Mutating a minibinder against a Nitrospirota nucleotidyltransferase domain

The target is a polymerase beta nucleotidyltransferase domain-containing protein from Nitrospirota.

Target sequence: MNDSAVIDSSPGLRELAQRFGIRVVLQFGSTVTGTTHDDSDLDLAVQFDTPILSLGTILELQEAFQSQFPGRKVDLAILNRADPLFRKKIMESCRILFGTSQDFARLRLYSFKTYQDYRPYLELERQSVAKRLAALTAEPSRP

Starting binder: HMTEKERRHKRLSEQILRGTFVAFMMAAGRFVESGGDPAKREAAVAAFEVWMSYVEQYPELFN

Predicted starting complex, target first:
């Protein structure tokens, strides 16, 4: 709850956050779980304060992050309006690099809630695919 | 033959397009489930407009 508790784990992250309006930066994926070799991609996820940024600005940010981590292939994900399953998977195995513990906790709760709201739509999509596959394999061509 | 930069830009753009589409789909679903609640309709329209704004900016239109 204290603003003085801002986590800032790497040089340059605060400047990027100010420049692009970033609330939270996370590291996720195999680099967090410790199952990578030294030349693995660096998976980063960001949450903006501003709900909508132009695609050009977001791509500019991707290149700015790439410049901050020389020798690594930076792979960026955007958490605002992300696919809820994708965001939930990010939140399951992540480490905060920039932001406050309060903002991280809020993001984690939001990610869980929106995934639970998403589950019925995901199940309907899976059932629709299963019905189409069953129809194709049940074609009456038996001798 | 795509460069590495083009590949990461395309993948990030596709992630954004999918996420905003899902947000629209869910907002539209909530409107239908409500039986036509005007506030939920407004939310669905706003989510559609966000999704469409990124569709219009998707880099493949300029390659």
């Amino acid at each position: 709850m204290n603003d003085s508790a801002v986590i800032d784990s790497s040089p340059g992250l605060r400047e990027l956050a100010q420049r692009f309006g970033i609330r939270v930066v996370l590291q996720f994926g195999s680099t967090v779980t410790g199952t990578t070799h030294d030349d693995s991609d660096l998976d980063l996820a960001v949450q903006f304060d501003t709900p909508i940024l132009s695609l050009g600005t977001i791509l500019e940010l991707q290149e700015a992050f790439q410049s901050q981590f020389p020798g690594r292939k930076v792979d960026l994900a955007i958490l605002n309006r992300a696919d809820p399953l994708f965001r939930k998977k990010i939140m399951e195995s992540c480490r905060i690099l920039f932001g406050t513990s309060q903002d991280f906790a809020r993001l984690r709760l939001y990610s869980f809630k929106t995934y639970q709201d998403y589950r019925p739509y995901l199940e309907l999509e899976r059932q629709s695919v299963a019905k189409r596959l069953a129809a194709l394999t049940a074609e009456p061509s038996r001798p | 033959h795509m460069t590495e930069k083009e590949r990461r830009h395309k993948r990030l753009s596709e992630q954004i397009l999918r996420g905003t589409f899902v947000a629209f789909m869910m907002a539209a679903g909530r409107f239908v489930e409500s039986g036509g609640d005007p506030a939920k309709r407004e939310a669905a329209v706003a989510a559609f407009e966000v999704w469409m704004s990124y569709v219009e900016q998707y880099p493949e239109l300029f390659n």

Every structure here is computed, and every verdict on binding comes from a prediction about the interface rather than a measurement.

The first design mutates the binder with Lys5→Arg, Arg18→Ala and Gln57→Tyr. Lys5 rests on target Glu63, Arg18 forms a salt bridge with target Asp83 and a hydrogen bond with Tyr118, and Gln57 hydrogen-bonds to the backbone of target Leu55. It comes out far behind in the prediction, with no reliable pose. Alanine cannot replace Arg18's polar bonds, though any of the mutations could be responsible.

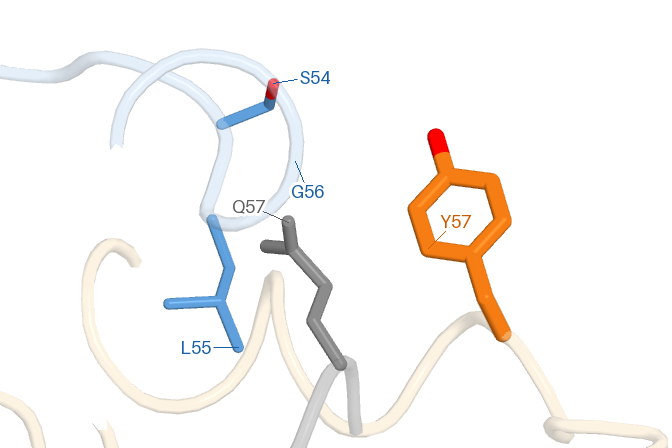
Gln57→Tyr overlaid on the earlier pose beside target Ser54, Leu55 and Gly56, with the old side chain gray, the new one orange and the target blue. Here and below, any dashes link polar atoms that lie close in one sampled model; the description keeps to bonds found in a majority of the models.

Arg8→Leu, Leu12→Phe and Arg18→Lys are again made on the starting binder. Arg8 touches target Gln62 and pairs with Glu63, while Leu12 sits among target Ile58, Leu59, Leu76 and Ile78. The modelled interface deteriorates sharply, and the binder's placement is uncertain. Phenylalanine may crowd that aliphatic patch, and lysine keeps arginine's charge without its hydrogen-bonding geometry.

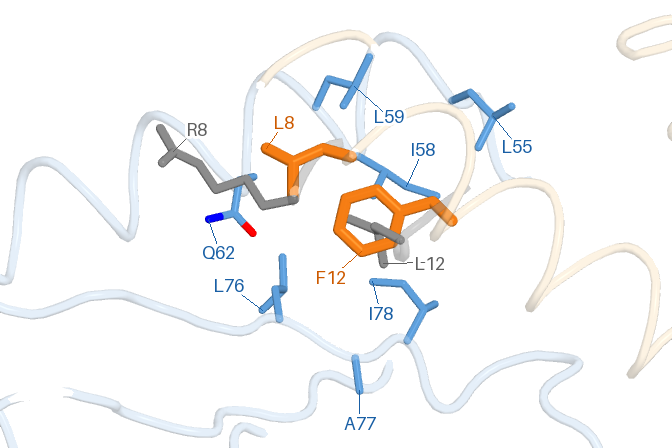
Leu12→Phe and Arg8→Leu with target Ile58, Leu59, Gln62, Leu76 and Ile78.

Lys5→Gly and Arg8→Lys alter both basic residues contacting target Glu63, while Gly19→Ala enlarges a residue grazing target Arg81, Ala82 and Asp83. This design underperforms badly in silico and finds no dependable pose. Glycine may loosen the first helix, or position 19 may lack room for a methyl group.

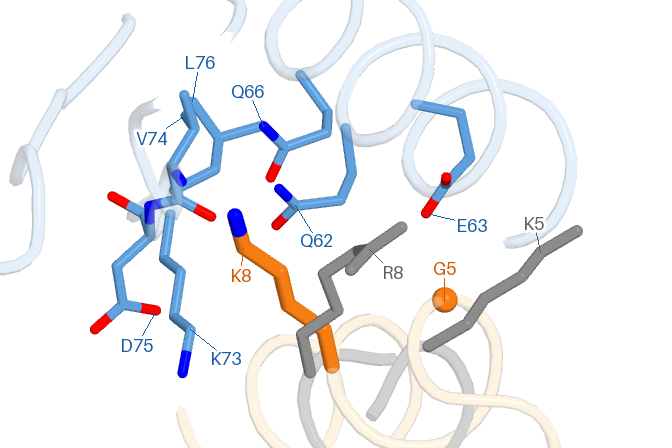
Arg8→Lys and Lys5→Gly overlaid near target Gln62, Glu63 and Lys73.

Next come Gly19→Lys, Met26→Ile and Tyr54→Phe. Met26 lies against target Asp117, Tyr118 and Tyr121. Tyr54, on the second helix, hydrogen-bonds to the backbone of target Leu53 and contacts Leu55 and Ile58. The prediction puts this design far behind, without a settled pose. Phenylalanine lacks tyrosine's hydroxyl, and crowding at position 19 is again possible.

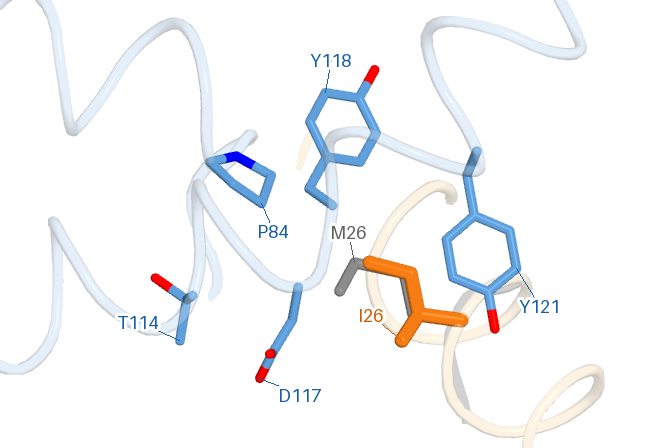
Met26→Ile overlaid against target Asp117, Tyr118 and Tyr121.

Glu4→Pro, Ile16→Val and Phe24→Glu replace a contact with target Lys73, a contact with target Ile58 and Ile78, and a residue off the interface, respectively. The modelled interface deteriorates. Pro4 loses Lys73, but Val16 keeps both partners and adds target Arg81. The cost may lie in that loss, or in what proline and a new charge do to the binder's fold.

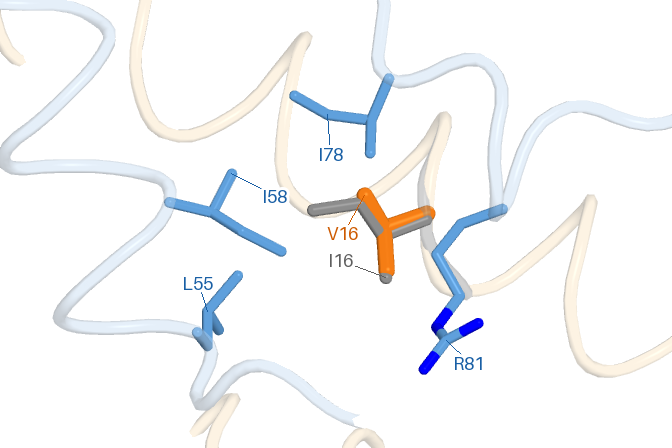
Ile16→Val with target Leu55, Ile58, Ile78 and Arg81.

Leu12→Phe returns to the aliphatic patch, alongside Thr20→Asn and Glu33→Pro. Thr20 leans on target Arg81, and Glu33 only brushes target Tyr121. The design falls far behind in the prediction, with no trustworthy pose. Suspicion of Phe12 grows, but proline could also break the helix.

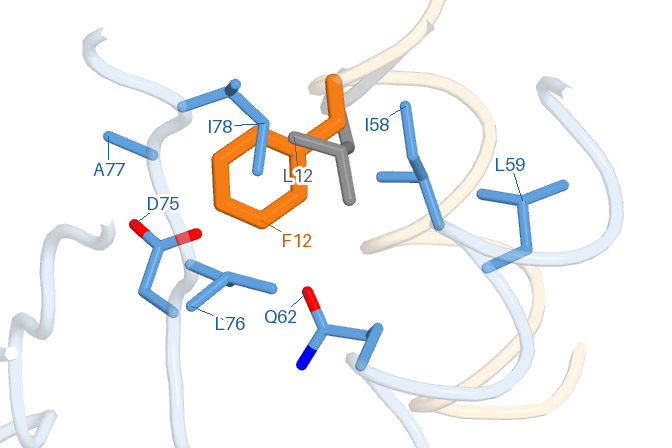
Leu12→Phe overlaid among target Ile58, Leu59, Leu76 and Ile78.

Phe24→Tyr, Glu49→Asp and Leu61→Ile change residues with no persistent target contact. This design outperforms the start in silico and becomes the running best, carrying all three forward. The new side chains also stay off the target, yet binder Gln15, already bonded to the backbone of target Ile78, gains a backbone hydrogen bond to Leu76 and a contact with Ala77. The effect is presumably indirect, perhaps through how the helices settle.

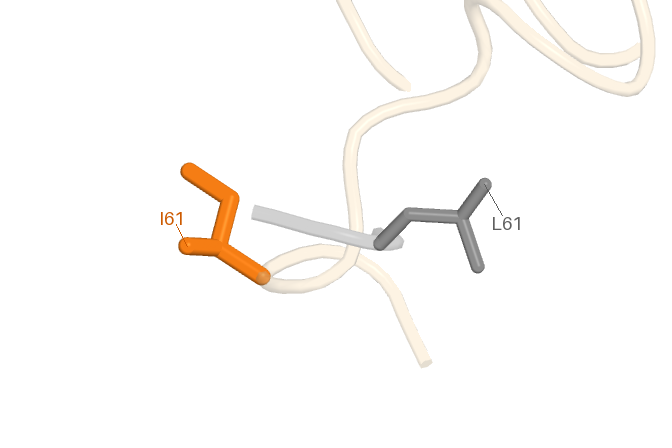
Leu61→Ile, with no target residue close enough to draw.

On that background come Met2→Leu, Ile16→Val and Pro59→Ala. Met2 is off the interface, Ile16 contacts target Ile58 and Ile78, and Pro59 skims target Leu55. The modelled interface improves, and these mutations join the running best. Val16 now meets target Leu55, binder Ile61 reaches Leu55 and Leu59, and binder Leu12 adds Gln62 as Arg8 eases away from it. Removing proline may let the second helix lie closer. Val16 has also appeared in a design that lost ground, so its own contribution is unclear.

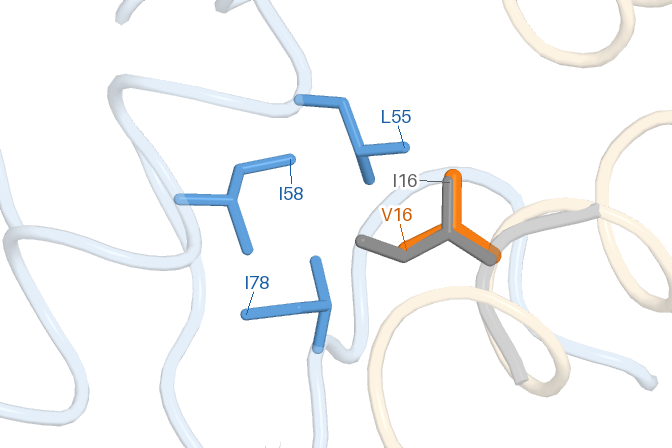
Ile16→Val with target Leu55, Ile58 and Ile78.

The next design carries Lys5→Arg, Arg18→Glu and Arg30→Glu. Lys5 contacts target Glu63, Arg30 grazes target Tyr121, and Arg18 now bridges target Asp83 and Glu125 while bonding to Tyr118. It underperforms the running best by a wide margin in silico. Glu18 holds none of those partners, Arg5 hardly reaches Glu63, and binder His9 lets go of it, although the Glu30 backbone bonds to Tyr121. A carboxylate facing acidic residues is the likeliest problem.

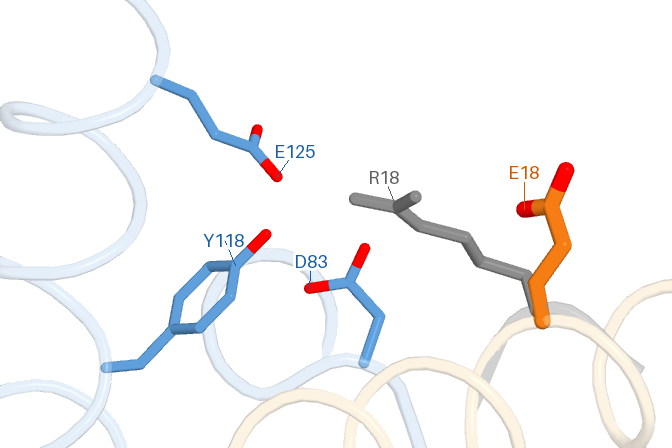
Arg18→Glu with target Asp83, Tyr118 and Glu125.

Arg8→His, Leu12→Ile and Arg30→Thr change the leucine in the aliphatic patch and two arginines that touch the target only lightly, Arg8 around Gln62 and Asp75 and Arg30 at Tyr121. The design comes out behind in the prediction. His8 gains a hydrogen bond to target Asp75, but Ile12 retains only Gln62, and binder Gln15 loses its backbone bonds. The patch seems sensitive to shape, since isoleucine is as hydrophobic as leucine but branches nearer the backbone.

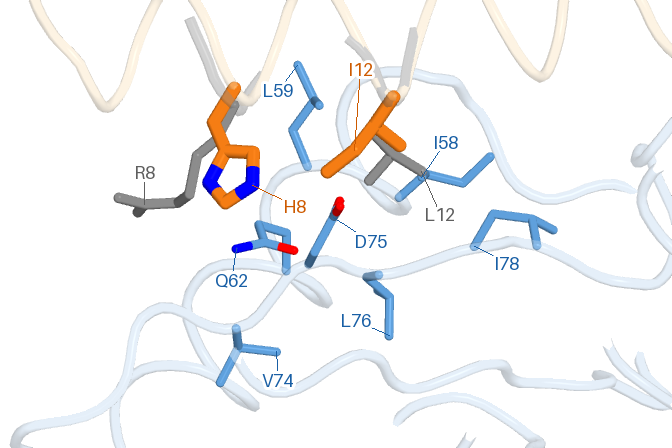
Leu12→Ile and Arg8→His with target Ile58, Leu59, Gln62, Asp75 and Leu76.

With Leu12→Tyr, Thr20→Tyr and Tyr54→Arg, the contacts in play are the aliphatic patch, target Arg81, and target Leu53 and Leu55. The modelled interface deteriorates severely, leaving no credible pose. Another ring at position 12 fits the crowding argument, though arginine also brings charge beside the target's leucines.

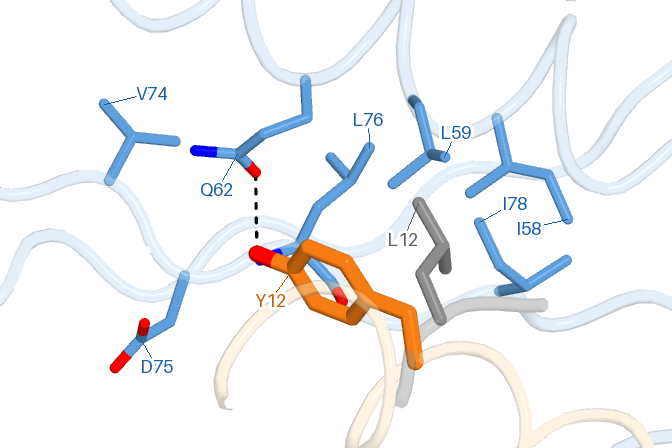
Leu12→Tyr among target Ile58, Leu59, Leu76 and Ile78.

Val22→Leu, Glu33→Leu and Ile61→Leu follow. Val22 sits against target Pro84 and Tyr118, Glu33 brushes Tyr121, and Ile61 covers Leu55 and Leu59. The prediction is essentially unchanged, and the running best stays. Leu22 adds target Asp83, while Leu61 gives up Leu59 and binder Arg18 loses its bond to Tyr118. Small gains and losses may cancel.

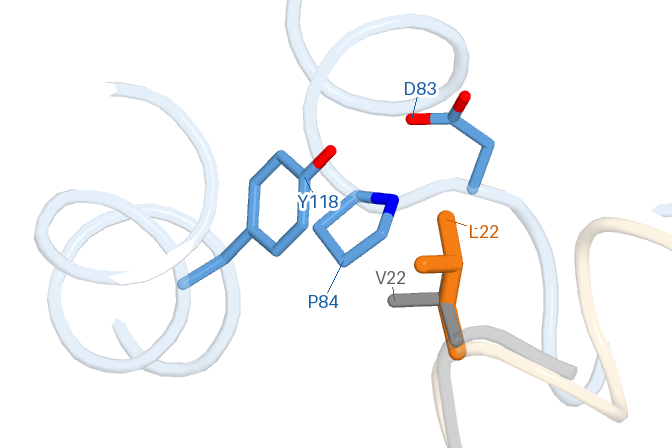
Val22→Leu with target Asp83, Pro84 and Tyr118.

Arg8→Met, Met26→Leu and Tyr54→Lys replace the loosely engaged arginine, the tyrosine bonded to target Leu53, and the methionine whose backbone now also bonds to target Tyr121. In silico the design underperforms heavily, and its pose is unresolved. Branched leucine may fit the target's tyrosines less well than flexible methionine, and lysine offers neither Tyr54's ring nor its hydroxyl.

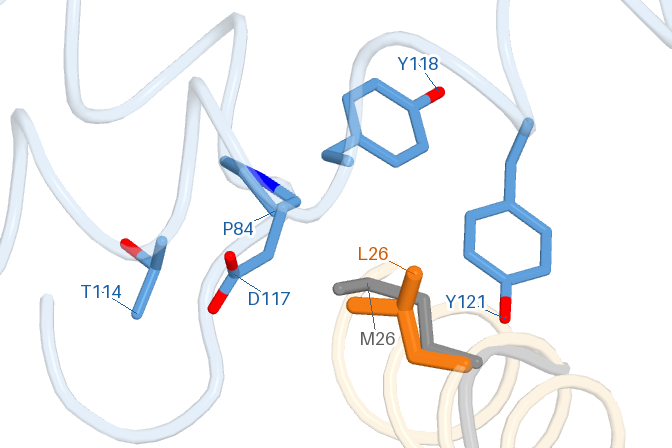
Met26→Leu overlaid against target Asp117, Tyr118 and Tyr121.

Lys5→Asn and Arg8→Asn remove positive charges near target Glu63. They come with Gln15→Phe, where glutamine bonds to the backbone of target Leu76 and Ile78 and contacts Ala77 and Phe86. The design lands far behind in the prediction. Asn5 hydrogen-bonds to Glu63 and Asn8 remains peripheral, but Phe15 has no lasting target contact. An exposed strand edge offers backbone groups that an amide can satisfy and a phenyl ring cannot, which probably explains much of the drop.

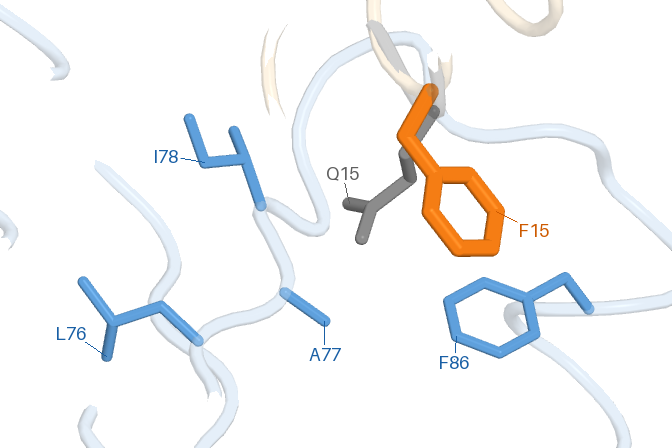
Gln15→Phe with target Leu76, Ala77, Ile78 and Phe86.

Arg18→Pro, Met26→Leu and Tyr54→Leu together alter the contacts with target Asp83 and Glu125, with Tyr118 and Tyr121, and with Leu53. The modelled interface deteriorates greatly, and no clear pose emerges. Proline removes the salt bridges and probably bends the helix. Met26 has only changed alongside Tyr54, so its own importance is uncertain.

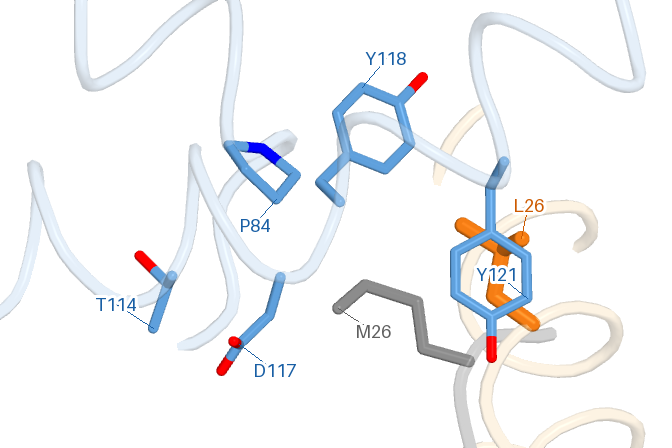
Met26→Leu overlaid near target Pro84, Tyr118 and Tyr121.

Ser13→Ala, Tyr58→Ala and Ile61→Leu all border target Leu55. Ser13 and Ile61 rest on it, Ile61 also reaches Leu59, and Tyr58 makes only glancing contact. The design draws about level in silico and is not kept. Ala13 and Leu61 still contact Leu55, though Leu59 is lost, and binder Val16 shifts to target Arg81. Neither the serine hydroxyl nor the Tyr58 ring appears essential.

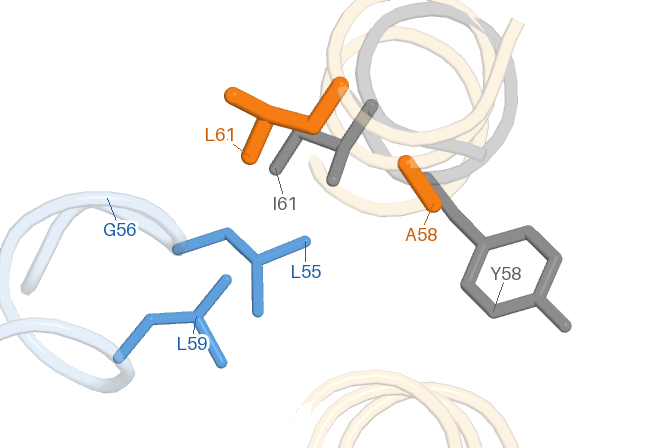
Ile61→Leu and Tyr58→Ala with target Leu55, Gly56 and Leu59.

The overall best carries Met2→Leu, Ile16→Val, Phe24→Tyr, Glu49→Asp, Pro59→Ala and Leu61→Ile. It comes out far ahead of the start in the prediction, with a confidently modelled interface.

Final binder: HLTEKERRHKRLSEQVLRGTFVAYMMAAGRFVESGGDPAKREAAVAAFDVWMSYVEQYAEIFN

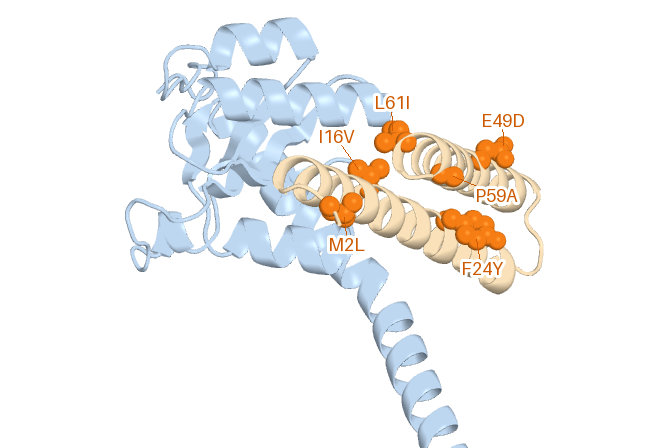
The final complex, target pale blue and binder pale orange, with side chains that differ from the start as orange spheres.

Although no mutation was tested alone, the predictions favor a binder with leucine at position 12 for the target's aliphatic patch, glutamine at 15 for the Leu76 to Ile78 strand edge, and arginine at 18 for Asp83 and Glu125. They also favor keeping Tyr54 against target Leu53 and, less certainly, Met26 against the target's tyrosines, Gly19 and Thr20 by Arg81, and Lys5 and Arg8 near Glu63. Modest aliphatic residues are tolerated at binder positions 13, 16, 22 and 61. The predicted gains come with mostly conservative changes around these anchors, including loss of the proline at 59. The things to avoid are rings or beta branching at 12, a hydrophobe at 15, an acid at 18, and new prolines in the first helix.